Side-chain preferences at a nanobody interface with a sugar diacid regulator

An arginine on a helix of the sugar diacid regulator from Pseudomonadota is the most distinctive residue of this site. The starting nanobody lays hydrophobic side chains against it and accepts hydrogen bonds from it through its backbone. Structures are computed rather than measured, as is every verdict on whether an edit strengthens, weakens or maintains binding.

The target sequence, which may be one domain of the protein, is MRINESSRLRVRIALGNYFIGPGSLVRSYRTARTTMAVGKQRMPGSWAYYYQDLMLPVLLGSLRSGWQADELARPLERLKAMDGNGLLLRTLNAWFLNNVQPTATAKALYIHRNTLEYRLNRISELTGLNLANFDARLLLYVGLQLDED

The starting nanobody is EVQLVESGGGLVRAGGSLRLSCAASLRIVFPLGVYMGWFRQDPGKEREFVAAINILGGRTSYPDSVKGRFTISKDNARNAVYLQMNNLKPEDTAVYYCAVGLYKLSSPFLYIYWGQGTQVTVSS

Structure prediction before any mutation:
């Protein structure tokens, strides 16, 4: 992924090229503040935080409130409503954790591939997302990341 | 297959500090936004949530019983997490487990890979 350079804030906070890219001091400052906050929370022992290393969590953080977050959460809400014991959610978790690889996922869950396939089809039905489609997998993955307030 | 190895447990006096480490063997590209967490267990009880960190979101989570005393951190280059435990109390005595999952900070059911555990004993 391409990176942005930092702004004239070349001291410790404005490390990296991102802070220069937009040209707006307000935007550069806000990005630096968010990068610092995320970096302190994730790597409290570090003295320097770089937006490029933290880009995804910084960007996802900006989506945590508003109609966009609500829409991203909706398929997962549908799944959770019908997943009383959390078995499908656990299966989904293992699936993404194993890079959507069926053999590795089934092994991690100590189940047969056929059982995994059944559960993934059930997840697809309940979320309304075709999990063979990359965009659908991406939507569901981002929804999982935003659900943890 | 992901394997988790905890270390750093031991015996410490009340008020003391310990730092636990959990190293993961790599089959998983760590930057995919996993949750890594610490749980603890007394004999005969359920595993109790202690700390978790979301790799993508950057959020950490702690129950009130350890908040302010324990700090979870990570080292992406080493695929490892650390639990700094300060001002330890006798009630912190337990076997501490490292775990990896993708969703939910506090539910052990949603964590997929677990370590073997490391004993922490806090004497008065």
């Amino acid at each position: 992924m391409r990176i942005n350079e930092s702004s004239r804030l070349r001291v410790r906070i404005a490390l990296g090229n991102y802070f220069i890219g937009p040209g707006s001091l307000v935007r550069s400052y806000r990005t630096a503040r968010t990068t610092m906050a995320v970096g302190k929370q994730r790597m409290p022992g570090s003295w320097a935080y770089y937006y490029q290393d933290l880009m995804l969590p910084v960007l996802l953080g900006s989506l945590r409130s508003g109609w966009q977050a609500d829409e991203l959460a909706r398929p997962l809400e549908r799944l959770k409503a019908m997943d009383g014991n959390g078995l499908l959610l656990r299966t989904l978790n293992a699936w993404f954790l194993n890079n959507v690889q069926p053999t590795a996922t089934a092994k991690a869950l100590y189940i047969h591939r056929n059982t995994l396939e059944y559960r993934l089809n059930r997840i697809s039905e309940l979320t309304g997302l075709n999990l063979a489609n990359f965009d659908a997998r991406l939507l569901l993955y981002v929804g999982l990341q935003l659900d943890e307030d | 297959e992901v394997q988790l190895v905890e270390s750093g447990g031991g015996l410490v006096r009340a008020g003391g500090s310990l730092r636990l480490s959990c190293a993961a063997s790599l089959r998983i590209v760590f930057p995919l936004g996993v949750y890594m967490g610490w749980f603890r267990q007394d004999p005969g009880k359920e595993r109790e949530f202690v700390a978790a960190i979301n790799i993508l979101g950057g959020r950490t989570s702690y129950p009130d019983s350890v908040k302010g005393r324990f700090t979870i951190s990570k080292d992406n280059a080493r695929n490892a997490v650390y639990l700094q435990m300060n001002n330890l109390k006798p009630e912190d005595t337990a076997v501490y487990y490292c775990a990896v999952g993708l969703y939910k900070l506090s539910s052990p059911f949603l964590y997929i890979y677990w370590g073997q555990g490391t004993q922490v004993t806090v004497s008065s």

Numbering is sequential along each chain, without an antibody scheme. The arginine is target R90, which shares a largely helical surface with L89, N93, F96 and L97. The binder's third complementarity-determining loop, CDR3, covers this surface and reaches the acidic D147 and E148. CDR1 meets target Y141 and Q145, while CDR2 lies near target R42 and R64. Every edit is made in the binder, and each mutant is built on and compared with the running best.

The first mutant combines I to W at position 55 with L to F at position 110, and is expected to enhance affinity. In CDR2, I55 makes a backbone hydrogen bond to target R42, whereas W55 finds no lasting partner. In CDR3, F110 keeps the leucine's packing against target L89 and R90 but loses its backbone bond to N93, and binder L102 gains contact with target L97. An aromatic ring may cover the leucine and arginine better, although the two edits cannot be separated. Both enter the running best.

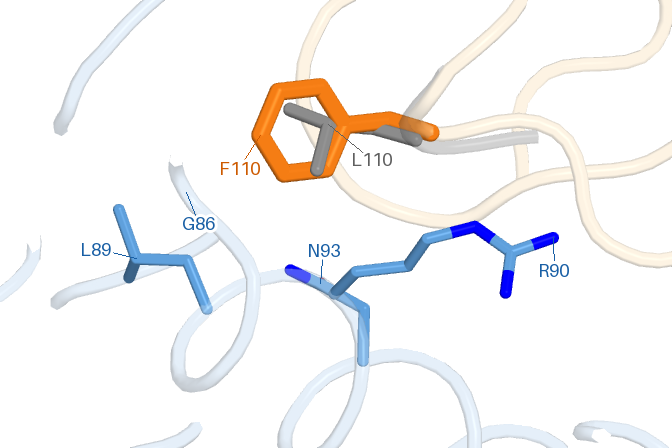
L to F at position 110 beside target L89, R90 and N93, with the old side chain gray, the new one orange and target residues blue. Dashes in these pictures mark polar contacts in a single prediction; the text follows the consensus of the predictions, so the two can differ.

Pairing F to D at position 110 with I to Y at position 112 gives a large predicted loss. F110 rests on target L89 and R90, and I112 on R90, A94 and L97, but the mutant cannot be placed reliably. Aspartate removes a broad nonpolar face, and tyrosine may crowd the space that isoleucine fills. Either could be responsible.

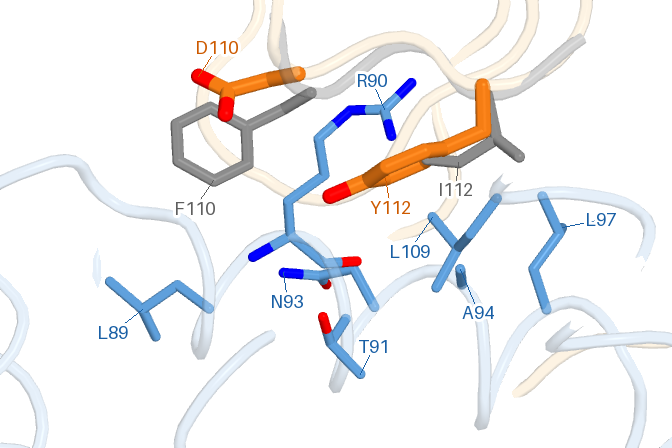
F to D at position 110 and I to Y at position 112, overlaid on the earlier pose near target L89, R90, A94 and L97.

With F to Y at position 109, predicted binding is about unchanged. This CDR3 residue keeps its packing on target G86 and R90 and its backbone bond to R90, losing only the contact with L87. The added hydroxyl seems to be tolerated without finding a use, and F109 stays.

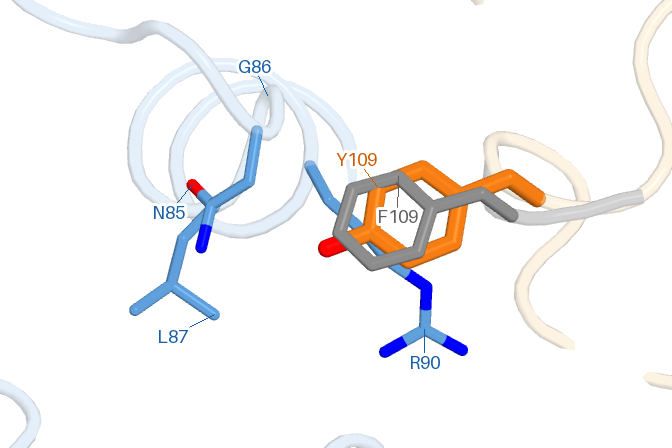
F to Y at position 109 beside target G86, L87 and R90.

A mutant carrying L to F at position 56 and F to E at position 109 is far less likely to bind, by the model. Binder L56, in CDR2, touches target P57, and F109 covers G86, L87 and R90. No dependable arrangement emerges for their replacements. Glutamate might seem a natural partner for R90, but it gives up nonpolar packing, which is a plausible cost. The larger residue at 56 may also contribute.

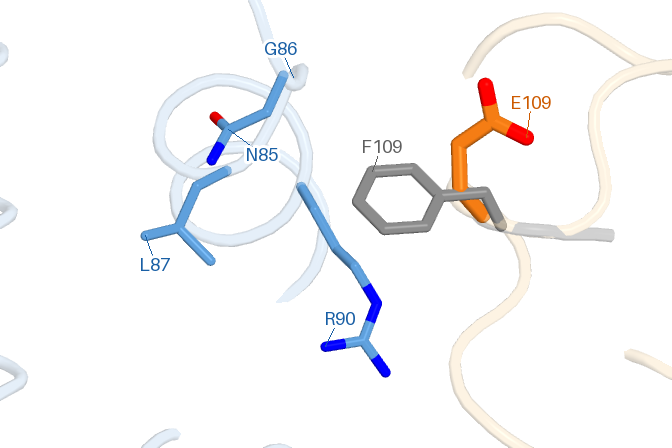
F to E at position 109 beside target G86, L87 and R90.

G to E at position 57, together with K to I at position 104, is expected to hurt. G57 in CDR2 only grazes target R42, and K104 in CDR3 has no persistent contact in the running best. The mutant's placement is uncertain, and these sparse contacts do not explain the result.

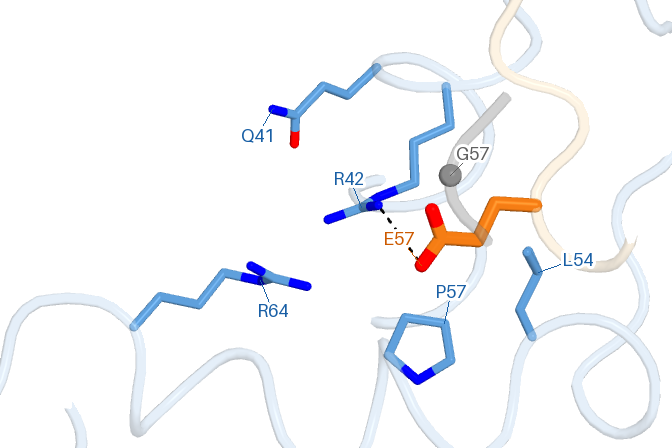
G to E at position 57 near target Q41, R42 and R64.

Combining Y to K at position 103 with F to V at position 109 is expected to reduce affinity sharply. Y103 in CDR3 lies against target L89, N93, L144 and D147 and hydrogen-bonds to D147, while F109 covers the patch beside R90. The model finds no convincing complex for the mutant. Lysine could complement the aspartate but lacks the ring, and valine has less reach than phenylalanine, so both edits may sacrifice packing.

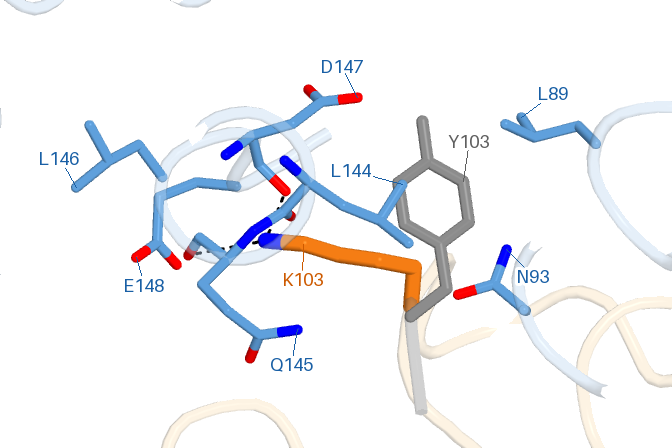
Y to K at position 103 among target L89, N93, L144 and D147.

The single edit L to E at position 102 brings a large predicted loss. This CDR3 leucine sits among target N93, F96, L97 and Y141, and with glutamate the binder has no well-defined position. The likely reason is the cost of taking a carboxylate out of water and putting it in mostly hydrophobic surroundings without a countercharge.

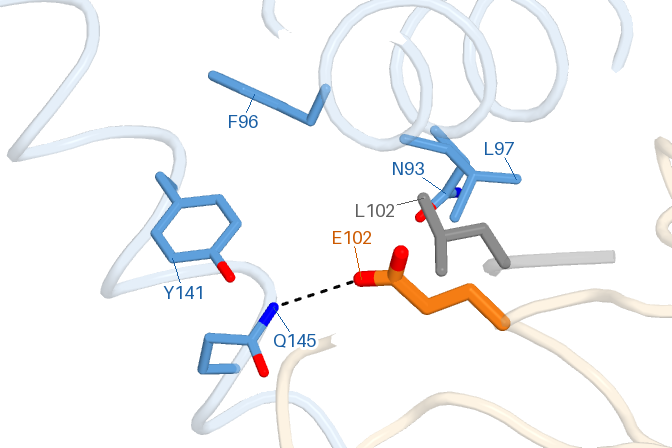
L to E at position 102 among target N93, F96, L97 and Y141.

G to D at position 57 is expected neither to help nor to hurt. Where glycine merely brushes target R42, aspartate forms a salt bridge with R64, and binder R59 also comes to rest against R64. Water may compete well enough for these charges to leave little net benefit. The edit is not kept, but it shows that an acid can be accommodated here.

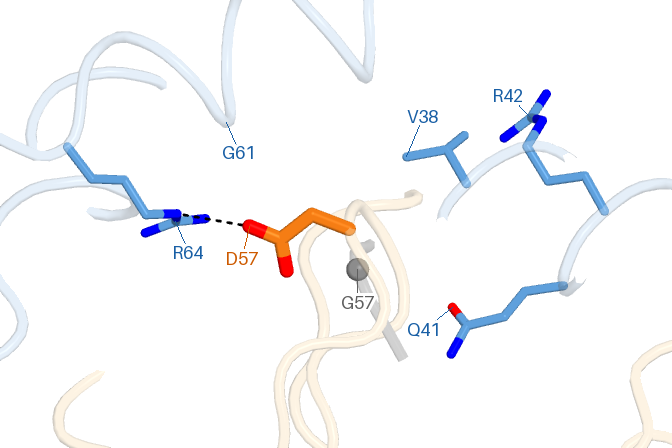
G to D at position 57 near target R42 and R64.

Making L to Y at position 102 alongside Y to H at position 103 is expected to hurt badly. The original pair spans the target from F96 and L97 to L144 and D147, whereas the mutant yields no trustworthy complex. Tyrosine may be too bulky and rigid at 102, and histidine too short at 103 to provide both the packing and the bond to D147. Their separate effects are unknown.

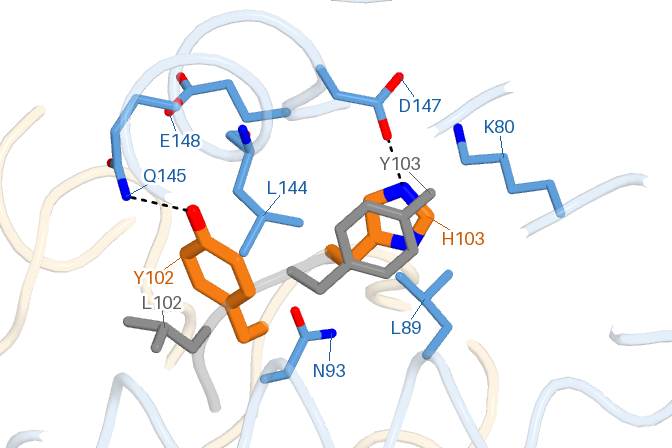
L to Y at position 102 and Y to H at position 103, with target L89, N93, L144 and D147.

Predicted affinity holds roughly steady after L to S at position 56. The leucine's contact with target P57 disappears, and serine makes no stable contact in its place. That packing therefore appears to contribute little. The running best retains leucine.

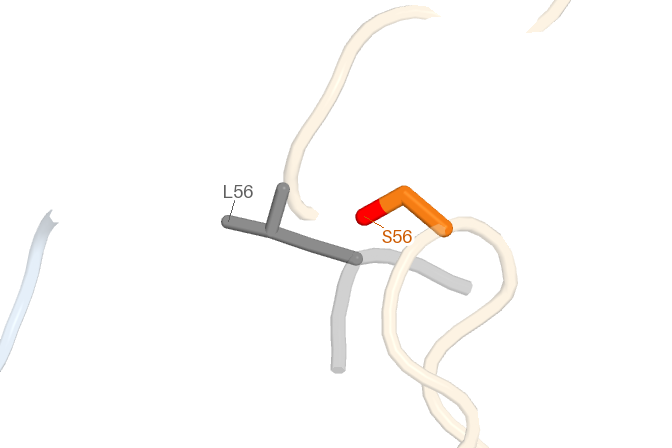
L to S at position 56, with the old binder overlaid on the new pose and no target residue near enough to draw.

L to M at position 102 makes the nanobody more likely to bind, by the model. Methionine preserves the contacts with target N93, F96 and L97, though not with Y141 in this structure. Elsewhere, binder R27 and V29 gain backbone hydrogen bonds to target N99, on which V29 also packs. A flexible, unbranched nonpolar chain may fit this patch more easily than leucine, while avoiding the charge of glutamate and the bulk of tyrosine. M102 is carried forward.

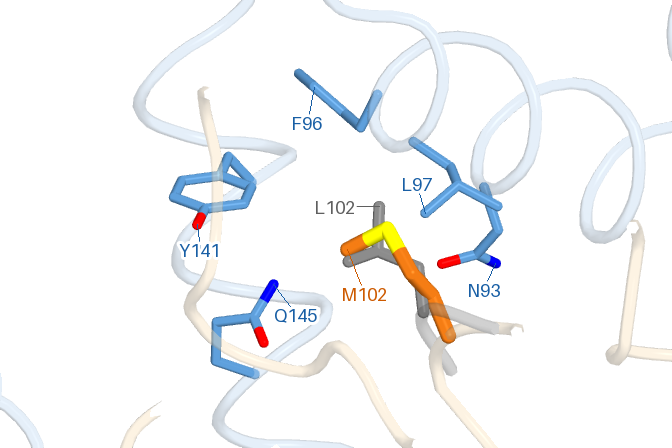
L to M at position 102 among target N93, F96, L97 and Y141.

Joining N to K at position 54 with F to L at position 109 gives a predicted gain. N54 in CDR2 scarcely reaches target R42, but K54 forms a salt bridge with E148, despite lying near the like charge of R64. Binder L109 keeps the packing on target G86 and R90 and the backbone bond to R90. Binder K104 gains a salt bridge with target D147, and Y111 a backbone bond to R90. Meanwhile the backbone bonds to target N99 are lost, as is binder F30's contact with target V100. Better pairing with the acidic residues may outweigh these losses, although neither edit is tested alone. Both join the running best.

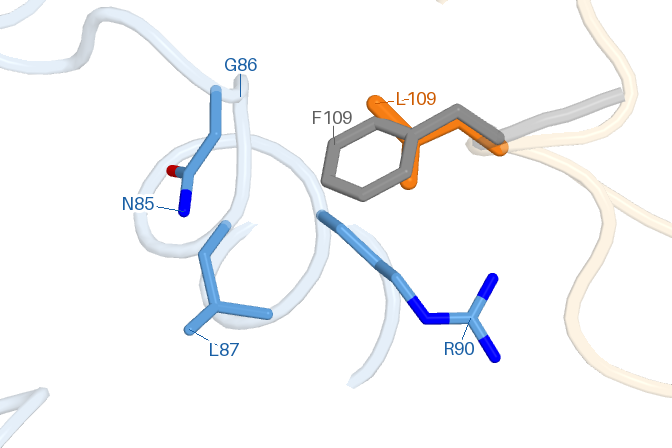
F to L at position 109 beside target G86, L87 and R90.

The mutant with G to V at position 58 and I to E at position 112 is expected to reduce affinity greatly. G58 in CDR2 hardly meets target R42, whereas I112 fits against R90, A94, L97 and A108. The mutant's position on the target is unresolved. Glutamate probably suits this largely nonpolar spot poorly, even with R90 nearby, but replacing glycine with valine could also strain CDR2.

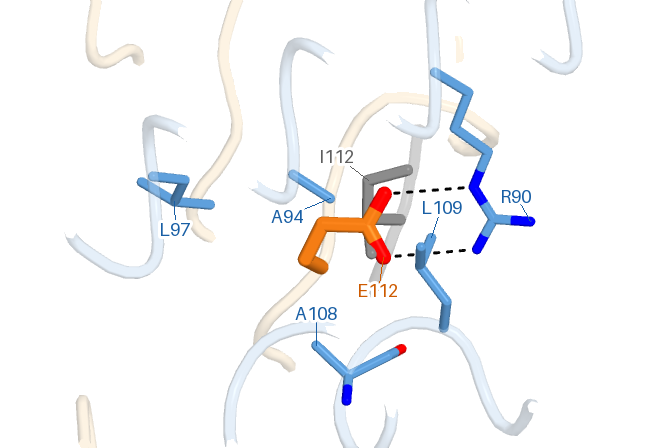
I to E at position 112 among target R90, A94, L97 and A108.

On its own, Y to R at position 103 leaves the design much less likely to bind, by the model. The tyrosine now packs against target L89, N93, L144, D147 and E148, bonds to D147, and makes a backbone-to-backbone hydrogen bond with D149. With arginine, no reliable complex is found. Consistent with the lysine and histidine mutants, this suggests that charge or polarity cannot stand in for the tyrosine's fit.

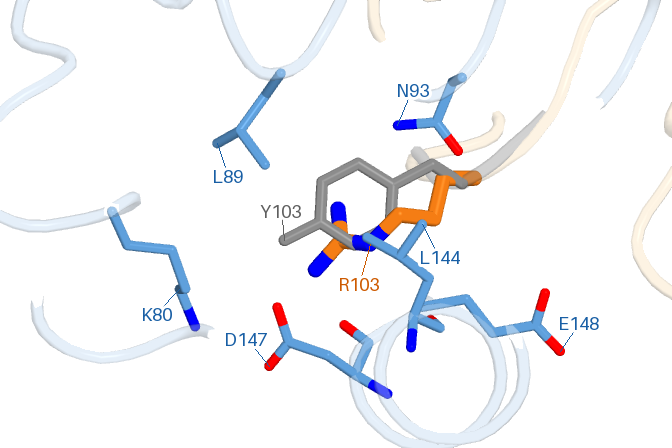
Y to R at position 103, overlaid on the earlier pose near target L89, L144, D147 and E148.

L to I at position 32 makes little difference to predicted binding. This CDR1 residue still rests on target L56 and L60 but no longer on Q145, and binder M102 loses its contact with target N93. Either isomer seems able to cover the two leucines, and L32 is retained.

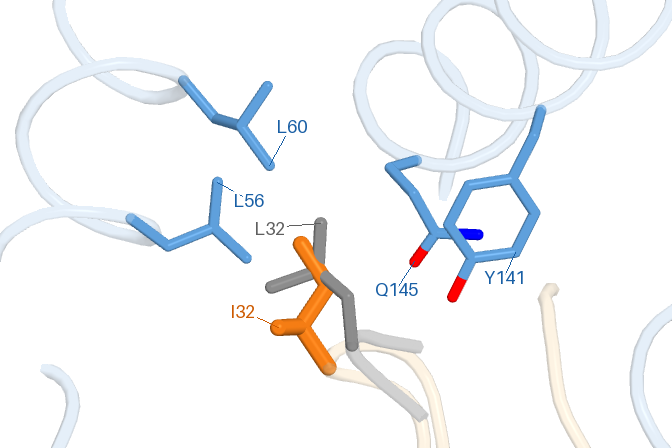
L to I at position 32 beside target L56, L60 and Q145.

T to I at position 60 leaves expected affinity essentially where it was. Neither side chain at this CDR2 position touches the target consistently, which probably explains the indifference. The edit is not adopted.

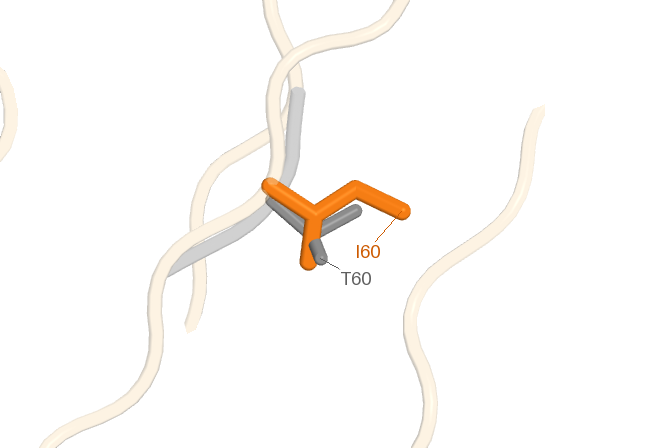
T to I at position 60, with no target residue near enough to draw.

The best design overall is the mutant that introduced K54 and L109, which also inherits W55, M102 and F110. It is far more likely to bind than the starting nanobody, by the model, and its interface is predicted with confidence.

Its sequence is EVQLVESGGGLVRAGGSLRLSCAASLRIVFPLGVYMGWFRQDPGKEREFVAAIKWLGGRTSYPDSVKGRFTISKDNARNAVYLQMNNLKPEDTAVYYCAVGMYKLSSPLFYIYWGQGTQVTVSS

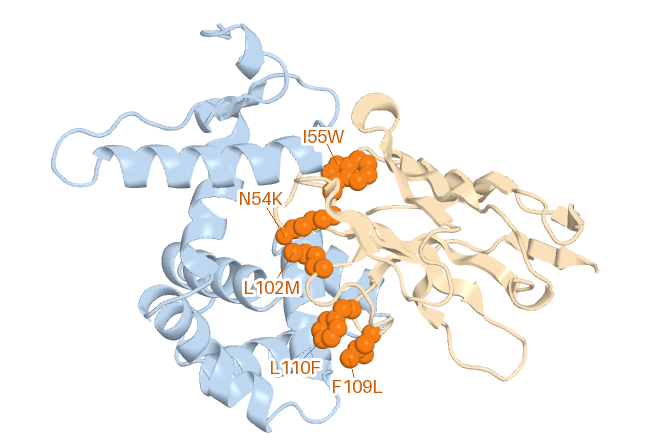
The whole final complex, with the target pale blue, the binder pale orange and the side chains that differ from the start shown as orange spheres.

The predictions favor a binder whose CDR3 carries the interface, mainly through nonpolar packing. The clearest requirements are a flexible hydrophobic residue at 102, best met by methionine against target F96 and L97, and tyrosine at 103, packed between target L89 and L144 and bonded to D147. Around target R90, the favored arrangement is leucine or an aromatic residue at 109, phenylalanine at 110 and isoleucine at 112, with the backbone of 109 and 111 bonding to the arginine. Lysines at 54 and 104 pair with the target's acidic end, D147 to D149, although their individual worth is not established. Leucine and isoleucine serve about equally at 32, and positions 56, 57 and 60 each tolerate a substitution without benefit.

The predictions argue most directly against glutamate at 102 and arginine at 103. Paired edits also caution against acids at 109, 110 and 112, valine at 109, tyrosine at 102 or 112, and lysine or histidine at 103. On this target, a nearby opposite charge appears to be a poor reason to give up a well-packed side chain.